The target is a eukaryotic 14-3-3 domain-containing protein.

Target sequence (residues cited without a prefix): MGEREDLVYQAKLAEQAERYDEMVESMKKVADMDVELTVEERNLLSVAYKNVIGARRASWRIISSIEQREENKGGEEKLKMIREYRQKVKHSGKSLCWETLSNI

Starting antibody Fv (heavy chain H:, light chain L:, each numbered sequentially): VH: QVQLVQSGAEVKKPGASVKVSCKASGYPFTRSIIHWVRQAPGQGLEWMGWINPRLGITNYAQKVQGRVTMTADTSTSTAYMDLRSLRSDDTAVYYCARIKTYFEGAVWGQGTTVTVSS VL: DIVMTQTPLSLSVTPGQPASISCKSSQSLLGALGKNLLYWYLQKPGQPPQLLIYEASNRASGVPDRFSGSGSGTDFTLKISRVEAEDVGIYYCMQNVYGRLTFGQGTKVEIK

Folding the sequences together gives this model.
């Protein structure tokens, strides 16, 4: 059983389990093998990244909503913490977009 | 084996343009970003930008924005970097590199010396 | 852009002695998937850069085990346990967090 076939199978298991970060990890290793991807492998890689990006976008919307509500209340200390966390989410999202562009 | 082979040395006058080629082999050309990095004599490495060969999308360093164009020809597996309005401080060795974000997938071309003198 | 600061900029080392190079970044180099996206290169005279360490701490294929990388976040270190003559050159740290690559200034290592 080849390492490539094992990685593809692990990605499929991760997809079924909705563990998309692990799905990306497996498919990145396949993508690193310097050969053309099959149609199936390309689809799996795309699905993996789309799901992880989608989760990051949802997190951004949630944090932005919380920030808006706290701005309306005028809570300076909480607002600082929210903005710091928002920057962490933004940082993670930018890194992930780059990874998608460099691997797909 | 993965390989990037660049075009030969160029001597140019200020105001001219130079186009450096980078031919890739040993891997699926459209699957990896090609970066361009230059090094002035006695100086460090300076990133110039990248191209995604499949999508044709580029991103350029601020210092060269407006003067550089990066393209890719997927039929010949060749990336190009065109630098216009050359100045004496553009004198450098220009490298193309396939650099992956994860794992050890870094391959550099041999470098192309561009000399700009009046 | 992420600023990369190397220290020292020059090292003169007796053969067989250790060397240590620091690289500090202006922002965290931790990527979305929990990896530190920091890379160490050696540029020997007249050659293109050669990858030594990827993801902060992993040696590239063919790199001797006397080279080691460590660190996380914004502070990183390359160590050479016993410097050999073939290790002469300029060492660069590089980040690849957002695709806009930036390099440290370089550390010249020479034998003395």
């Amino acid at each position: 059983m080849g390492e490539r076939e094992d990685l593809v199978y692990q990605a499929k298991l991760a997809e079924q389990a909705e563990r998309y970060d692990e799905m990306v990890e497996s498919m990145k290793k396949v993508a690193d093998m310097d050969v053309e991807l099959t149609v199936e492998e390309r689809n799996l890689l795309s699905v993996a990244y789309k799901n992880v990006i989608g989760a990051r976008r949802a997190s951004w919307r949630i944090i932005s909503s919380i920030e808006q509500r706290e701005e309306n209340k005028g809570g300076e200390e909480k607002l600082k913490m929210i903005r710091e966390y928002r920057q962490k989410v933004k940082h993670s999202g930018k890194s992930l977009c780059w990874e998608t562009l460099s691997n797909i | 084996q993965v390989q990037l082979v660049q075009s030969g040395a160029e001597v140019k006058k200020p105001g001219a343009s130079v186009k450096v080629s980078c031919k890739a082999s040993g891997y699926p050309f459209t699957r990896s970003i090609i970066h361009w990095v230059r090094q002035a004599p006695g100086q460090g490495l300076e990133w110039m930008g990248w191209i995604n060969p499949r999508l044709g999308i580029t991103n350029y360093a601020q210092k060269v924005q407006g003067r550089v164009t990066m393209t890719a020809d997927t039929s010949t597996s060749t990336a190009y970097m065109d630098l216009r309005s050359l100045r004496s401080d553009d004198t450098a060795v220009y490298y193309c590199a396939r650099i992956k974000t994860y794992f050890e997938g870094a391959v550099w071309g041999q470098g192309t010396t561009v000399t700009v003198s009046s | 852009d992420i600023v990369m600061t190397q220290t020292p900029l020059s090292l003169s080392v007796t053969p067989g002695q250790p060397a240590s190079i620091s690289c500090k970044s202006s922002q965290s180099l931790l990527g979305a998937l929990g990896k530190n996206l920091l890379y160490w290169y050696l540029q020997k005279p007249g050659q293109p850069p050669q990858l030594l360490i990827y993801e902060a701490s992993n040696r590239a294929s063919g790199v001797p085990d006397r080279f080691s990388g460590s660190g996380s976040g914004t502070d990183f270190t390359l160590k050479i346990s016993r410097v050999e003559a073939e290790d002469v050159g300029i060492y660069y740290c590089m980040q690849n967090v957002y695709g806009r690559l930036t390099f440290g200034q370089g550390t010249k290592v020479e034998i003395k």

All structures and outcomes here are computed predictions, with no laboratory measurement behind them.

## Mutant 1

Does H:Thr101Pro with L:Asn58Lys enhance predicted affinity over the parent, the best design so far?

Result: No, it is comparable, so the starting design stays. Proline packs against Ser102 but gives up threonine's hydrogen bonds to Trp98 and Ser102, suggesting these are dispensable. H:Lys100 also loses its bond to the Asp32 backbone. Neither residue at L:58 makes steady contact.

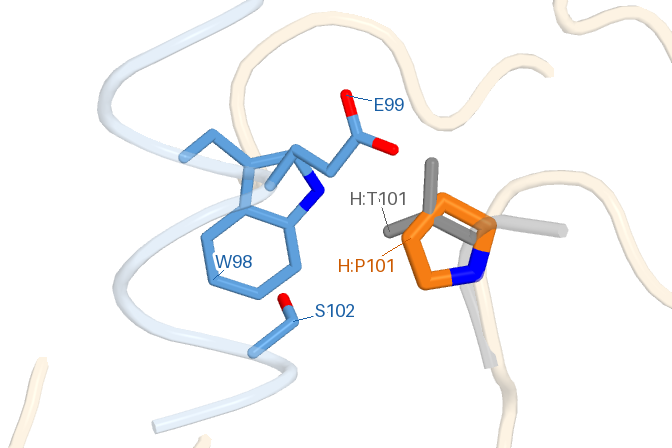
H:Thr101Pro near Trp98 and Ser102, with the old side chain gray, the new orange and target residues blue. Only one of the repeated predictions is pictured each time, with dashes for its possible hydrogen bonds; the description keeps to bonds found in a majority of the models.

## Mutant 2

Is predicted binding up, down or flat after H:Arg54Ser and L:Ala32Arg?

Result: Down. In the parent, H:Arg54 hydrogen-bonds to the Ile104 backbone, while L:Ala32 nestles against Ser92 and Leu96. The mutant cannot be placed reliably. Arginine may crowd alanine's niche, but either replacement could be responsible.

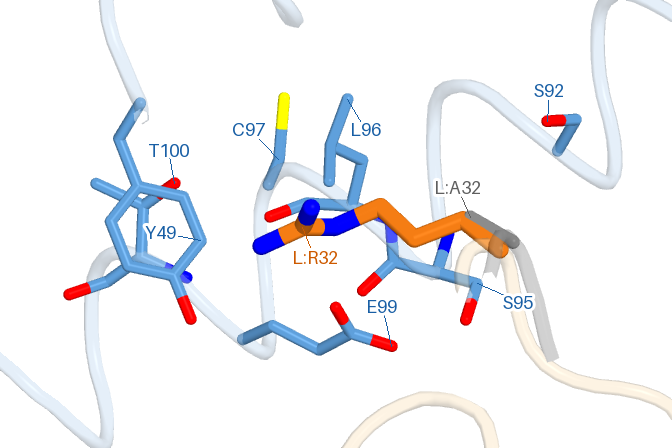
L:Ala32Arg laid onto the parent's pose, near Ser92, Ser95 and Leu96.

## Mutant 3

Does L:Tyr98Phe tend to improve or spoil modelled binding?

Result: It improves it greatly, and this mutant becomes the parent. Removing the hydroxyl costs a hydrogen bond to His91, but the ring still lies against His91, Lys94 and Ser95. This stretch of helix apparently prefers a less polar ring, though the contacts do not explain so large a gain.

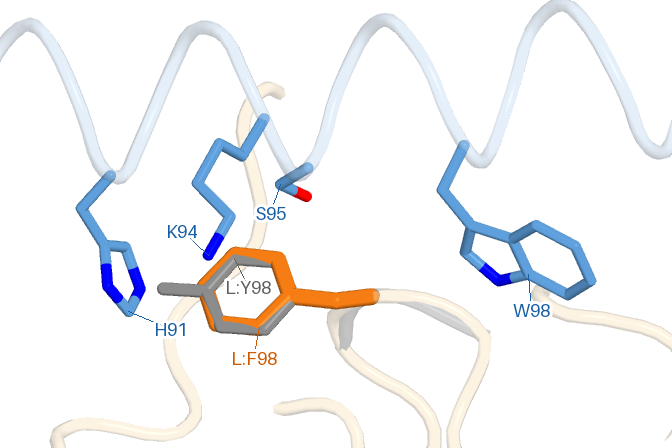
L:Tyr98Phe beside His91, Lys94 and Ser95.

## Mutant 4

Does H:Asn52Ile improve complementarity with the target?

Result: No, predicted binding worsens sharply. Asparagine hydrogen-bonds to the Leu101 backbone, whereas isoleucine only rests against that residue. Nonpolar contact seems a poor substitute for satisfying a polar backbone group.

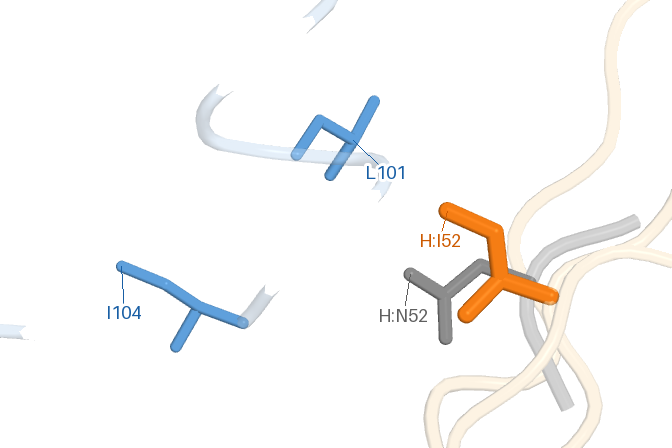
H:Asn52Ile near Leu101 and Ile104.

## Mutant 5

Does H:Gly105Arg show higher computed affinity than the parent?

Result: No, lower. Glycine has no steady contact, and arginine only grazes Asp32 and Asp34 despite their opposite charge. H:Thr101 loses its bond to Ser102, perhaps a sign that the added bulk disturbs CDR-H3.

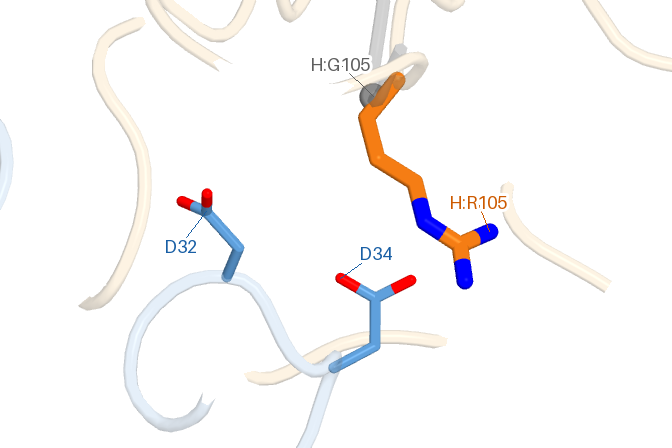
H:Gly105Arg near Asp32 and Asp34.

## Mutant 6

Up, down or flat: where does expected binding go after L:Leu33Glu?

Result: Far down. This CDR-L1 leucine sits against Val24 and Lys28, and with glutamate no dependable binding pose emerges. Burying a charge beside valine is probably costly.

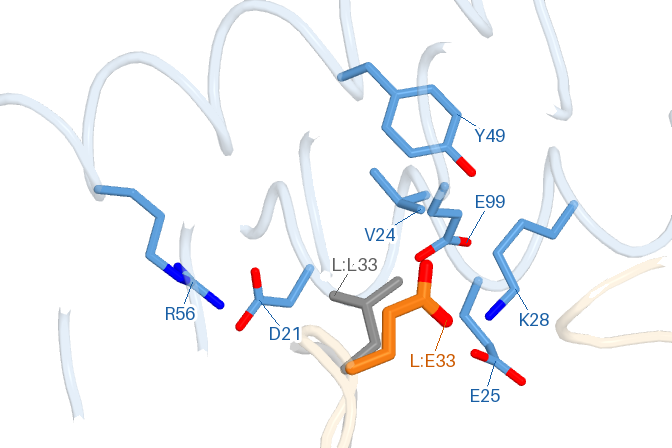
L:Leu33Glu laid onto the parent's pose, near Asp21, Val24, Lys28 and Glu99.

## Mutant 7

Is H:Lys100Asn predicted to improve or spoil binding?

Result: To spoil it badly. This CDR-H3 lysine forms salt bridges with Asp32 and Asp34 and bonds to the Asp32 backbone. The mutant's pose is uncertain, but a short, neutral asparagine is unlikely to satisfy that acidic pair.

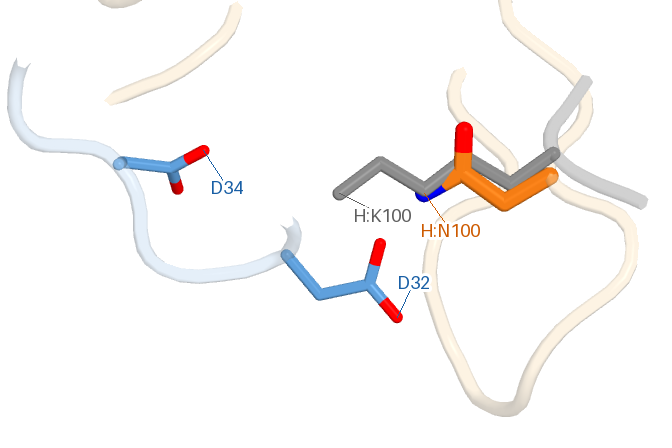
H:Lys100Asn beside Asp32 and Asp34.

## Mutant 8

Does L:Asn96Val make the interface more complementary?

Result: No, modelled binding is much worse. Asparagine hydrogen-bonds to Trp98, while valine does so only through its backbone. H:His35 also loses contact with Trp98, and H:Trp50 with Leu101, suggesting that the amide helps seat this helix against both chains.

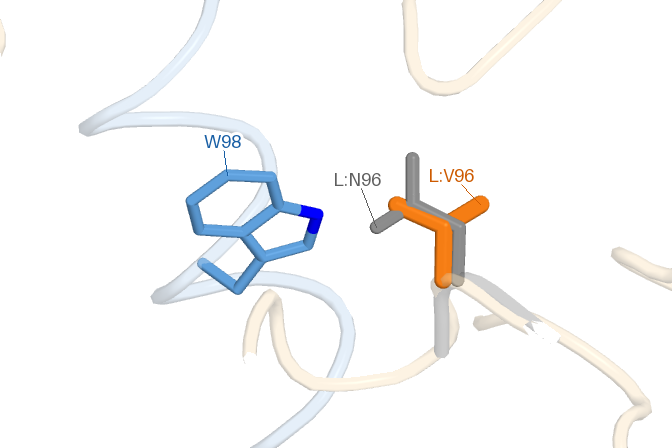
L:Asn96Val beside Trp98.

## Mutant 9

Do L:Gly31Asn and L:Val97Leu together enhance expected affinity?

Result: No, it is greatly diminished. Both positions previously just brushed the target; now asparagine bonds to Glu99 and leucine packs against His91. However, H:His35, H:Trp50 and H:Phe103 lose contacts, and H:Arg54 approaches the like-charged Arg42. The larger residues may shift the whole interface, though their effects cannot be separated.

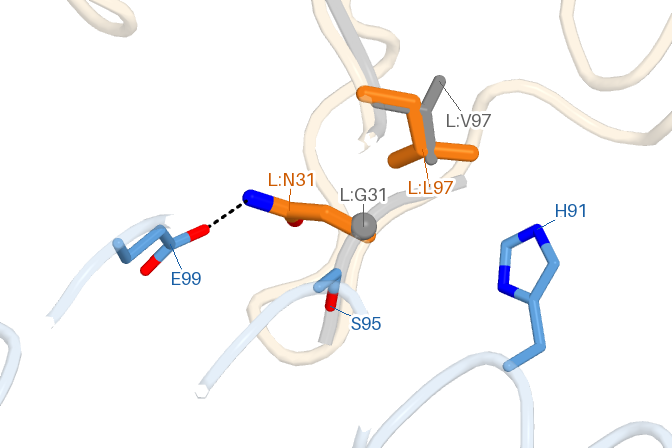
L:Val97Leu and L:Gly31Asn near His91, Ser95 and Glu99.

## Mutant 10

Does H:Phe103Arg send computed binding up or down, or leave it flat?

Result: Down. Phenylalanine lies across Lys28, Lys29 and Asp32, whereas arginine scarcely reaches Asp32, and neighboring CDR-H3 contacts rearrange. The lysines' hydrocarbon stems plausibly suit a ring, while their charges repel arginine.

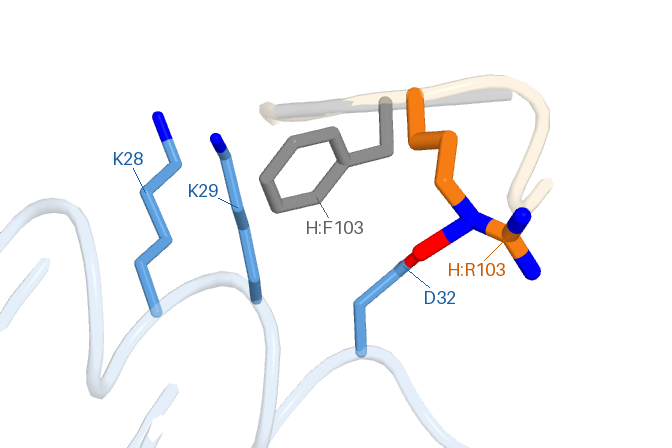
H:Phe103Arg near Lys28, Lys29 and Asp32.

## Mutant 11

Would L:Ser28His with L:Phe98Val improve or spoil predicted binding?

Result: The pair spoils it severely. In the parent, the serine backbone bonds to His91 and phenylalanine covers His91, Lys94 and Ser95. The mutant has no trustworthy pose. Valine may be too small for that surface, though histidine could also contribute.

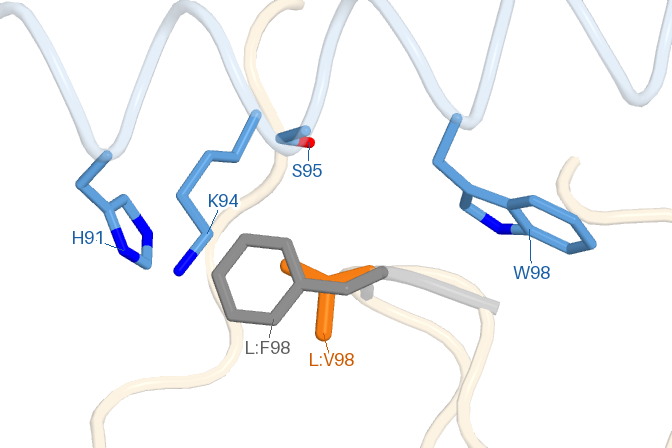
L:Phe98Val near His91, Lys94 and Ser95.

## Mutant 12

Does L:Gly99Leu improve the fit to the target?

Result: No, expected binding worsens greatly. Glycine lightly touches Trp98, and the leucine mutant cannot be positioned with confidence. CDR-L3 may need glycine's small size or backbone flexibility here.

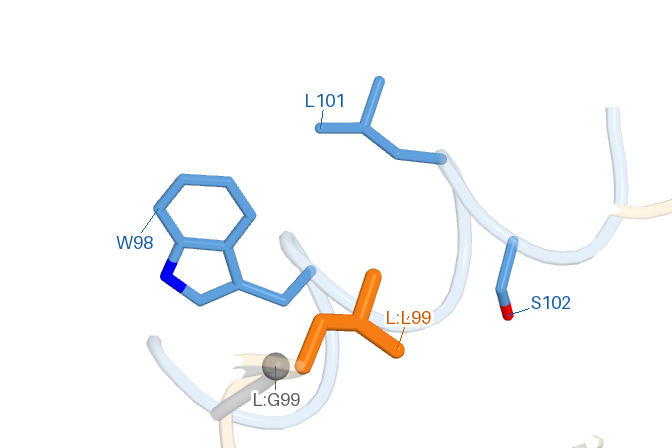
L:Gly99Leu near Trp98, Leu101 and Ser102.

## Mutant 13

Is modelled affinity enhanced by H:Tyr27Asn with H:Thr101Leu?

Result: No, it falls steeply. Asparagine keeps little of tyrosine's contact with Asp34, and leucine trades threonine's hydrogen bonds for packing against Trp98 and Glu99. H:Phe103 leaves Lys28, and H:Arg54 again nears Arg42. Lost aromatic packing and charge repulsion may both matter, but neither replacement is tested alone.

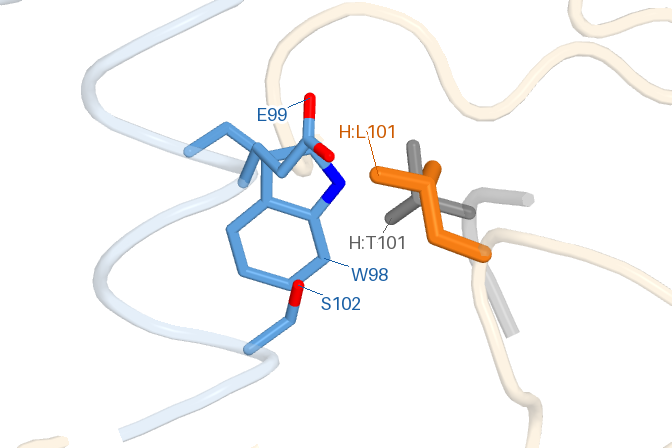
H:Thr101Leu near Trp98, Glu99 and Ser102.

## Mutant 14

After H:His35Val, is predicted binding up, down or flat?

Result: Down. Histidine packs against Trp98, while valine makes no lasting contact. The shorter side chain probably leaves a gap beside the tryptophan ring.

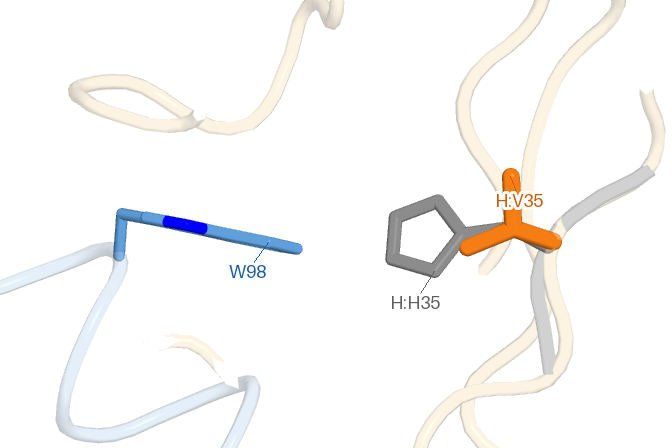
H:His35Val near Trp98.

## Mutant 15

Do H:Ile57Glu and L:Leu33Phe tend to improve or spoil computed binding?

Result: They improve it greatly, and both pass into the new parent. Glutamate packs against Leu101, which isoleucine only skimmed. Phenylalanine keeps leucine's contacts with Val24 and Lys28 and adds Asp21, Tyr49, Val52, Leu96 and Glu99. Meanwhile, H:Thr101 switches its hydrogen bonding to Asn103. The ring seems to fill a pocket between helices, but the gain belongs to the pair.

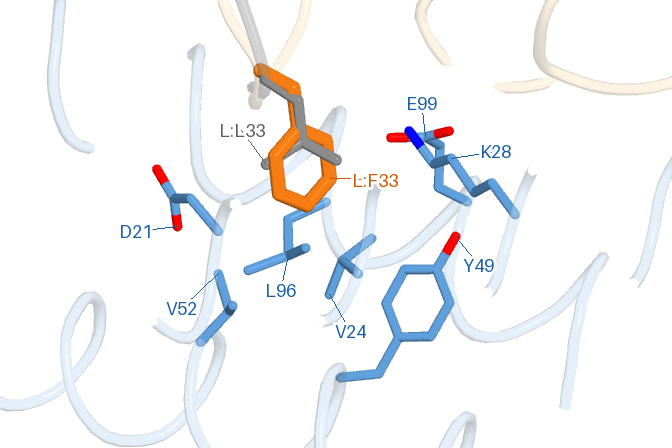
L:Leu33Phe among Val24, Lys28, Tyr49, Val52 and Leu96.

## Mutant 16

Does L:Gly31Thr improve complementarity at the interface?

Result: No, predicted binding is far worse. Glycine brushes Ser95, and threonine adds only a faint contact with Glu99, while H:Thr101 reverts to its earlier bonding partners. These contacts hardly explain the loss; a branched side chain may strain the loop carrying L:Phe33.

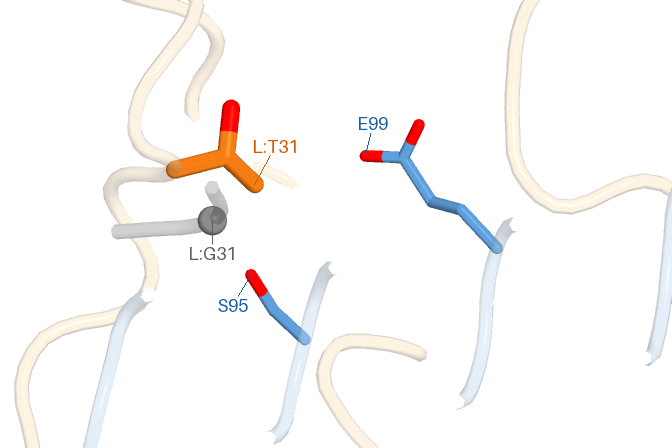
L:Gly31Thr near Ser95 and Glu99.

## Mutant 17

Does L:Phe33Tyr show enhanced predicted affinity over the parent?

Result: No, diminished. Tyrosine retains contact with Asp21, Val24, Leu96 and Glu99 but loses Lys28, Tyr49 and Val52. Its hydroxyl probably keeps the ring from settling into the partly nonpolar pocket.

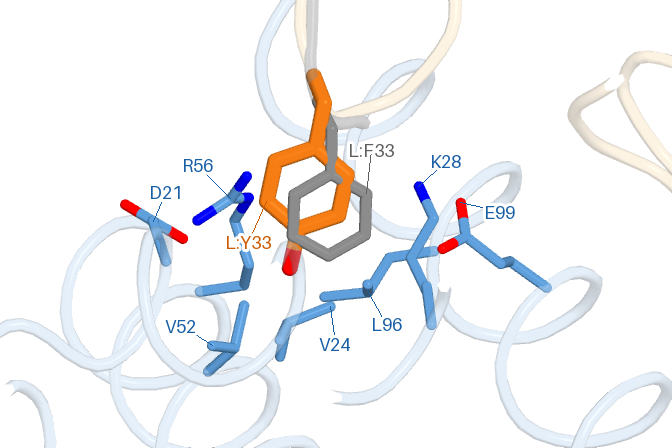
L:Phe33Tyr near Val24, Lys28, Val52 and Leu96.

## What the target wants

The best design is mutant 15, which carries H:Ile57Glu, L:Leu33Phe and L:Tyr98Phe. Its interface is confidently modelled, and it is predicted to bind far better than the starting design.

Final sequence: VH: QVQLVQSGAEVKKPGASVKVSCKASGYPFTRSIIHWVRQAPGQGLEWMGWINPRLGETNYAQKVQGRVTMTADTSTSTAYMDLRSLRSDDTAVYYCARIKTYFEGAVWGQGTTVTVSS VL: DIVMTQTPLSLSVTPGQPASISCKSSQSLLGAFGKNLLYWYLQKPGQPPQLLIYEASNRASGVPDRFSGSGSGTDFTLKISRVEAEDVGIYYCMQNVFGRLTFGQGTKVEIK

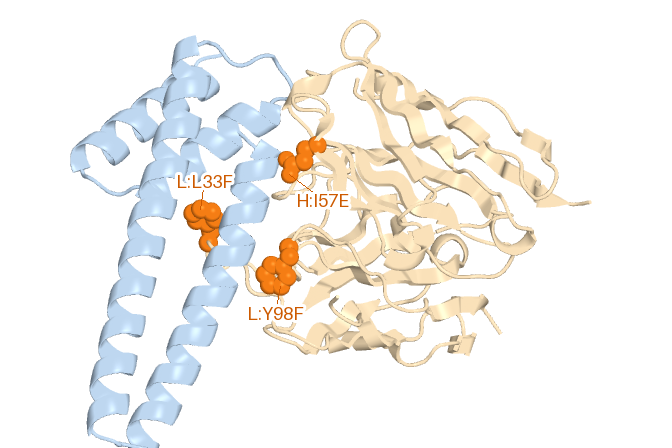
The final complex, with the target pale blue, the binder pale orange and side chains differing from the start as orange spheres.

The predictions favor phenylalanine against the target's helices: at L:33 in the pocket around Val24, Val52 and Leu96, at L:98 along His91, Lys94 and Ser95, and at H:103 over Lys28 and Lys29. Even tyrosine fares worse at both light-chain sites.

They also favor specific polar partners: lysine at H:100 for Asp32 and Asp34, asparagine at H:52 for the Leu101 backbone, and L:Asn96 with H:His35 around Trp98. Glutamate at H:57 accompanies a large gain, though its own contribution is unknown.

They argue against putting charge at L:33 or H:103, replacing H:Asn52, H:His35 or L:Asn96 with aliphatic residues, and enlarging the glycines at L:31, L:99 and H:105, where added bulk appears to disturb the existing fit.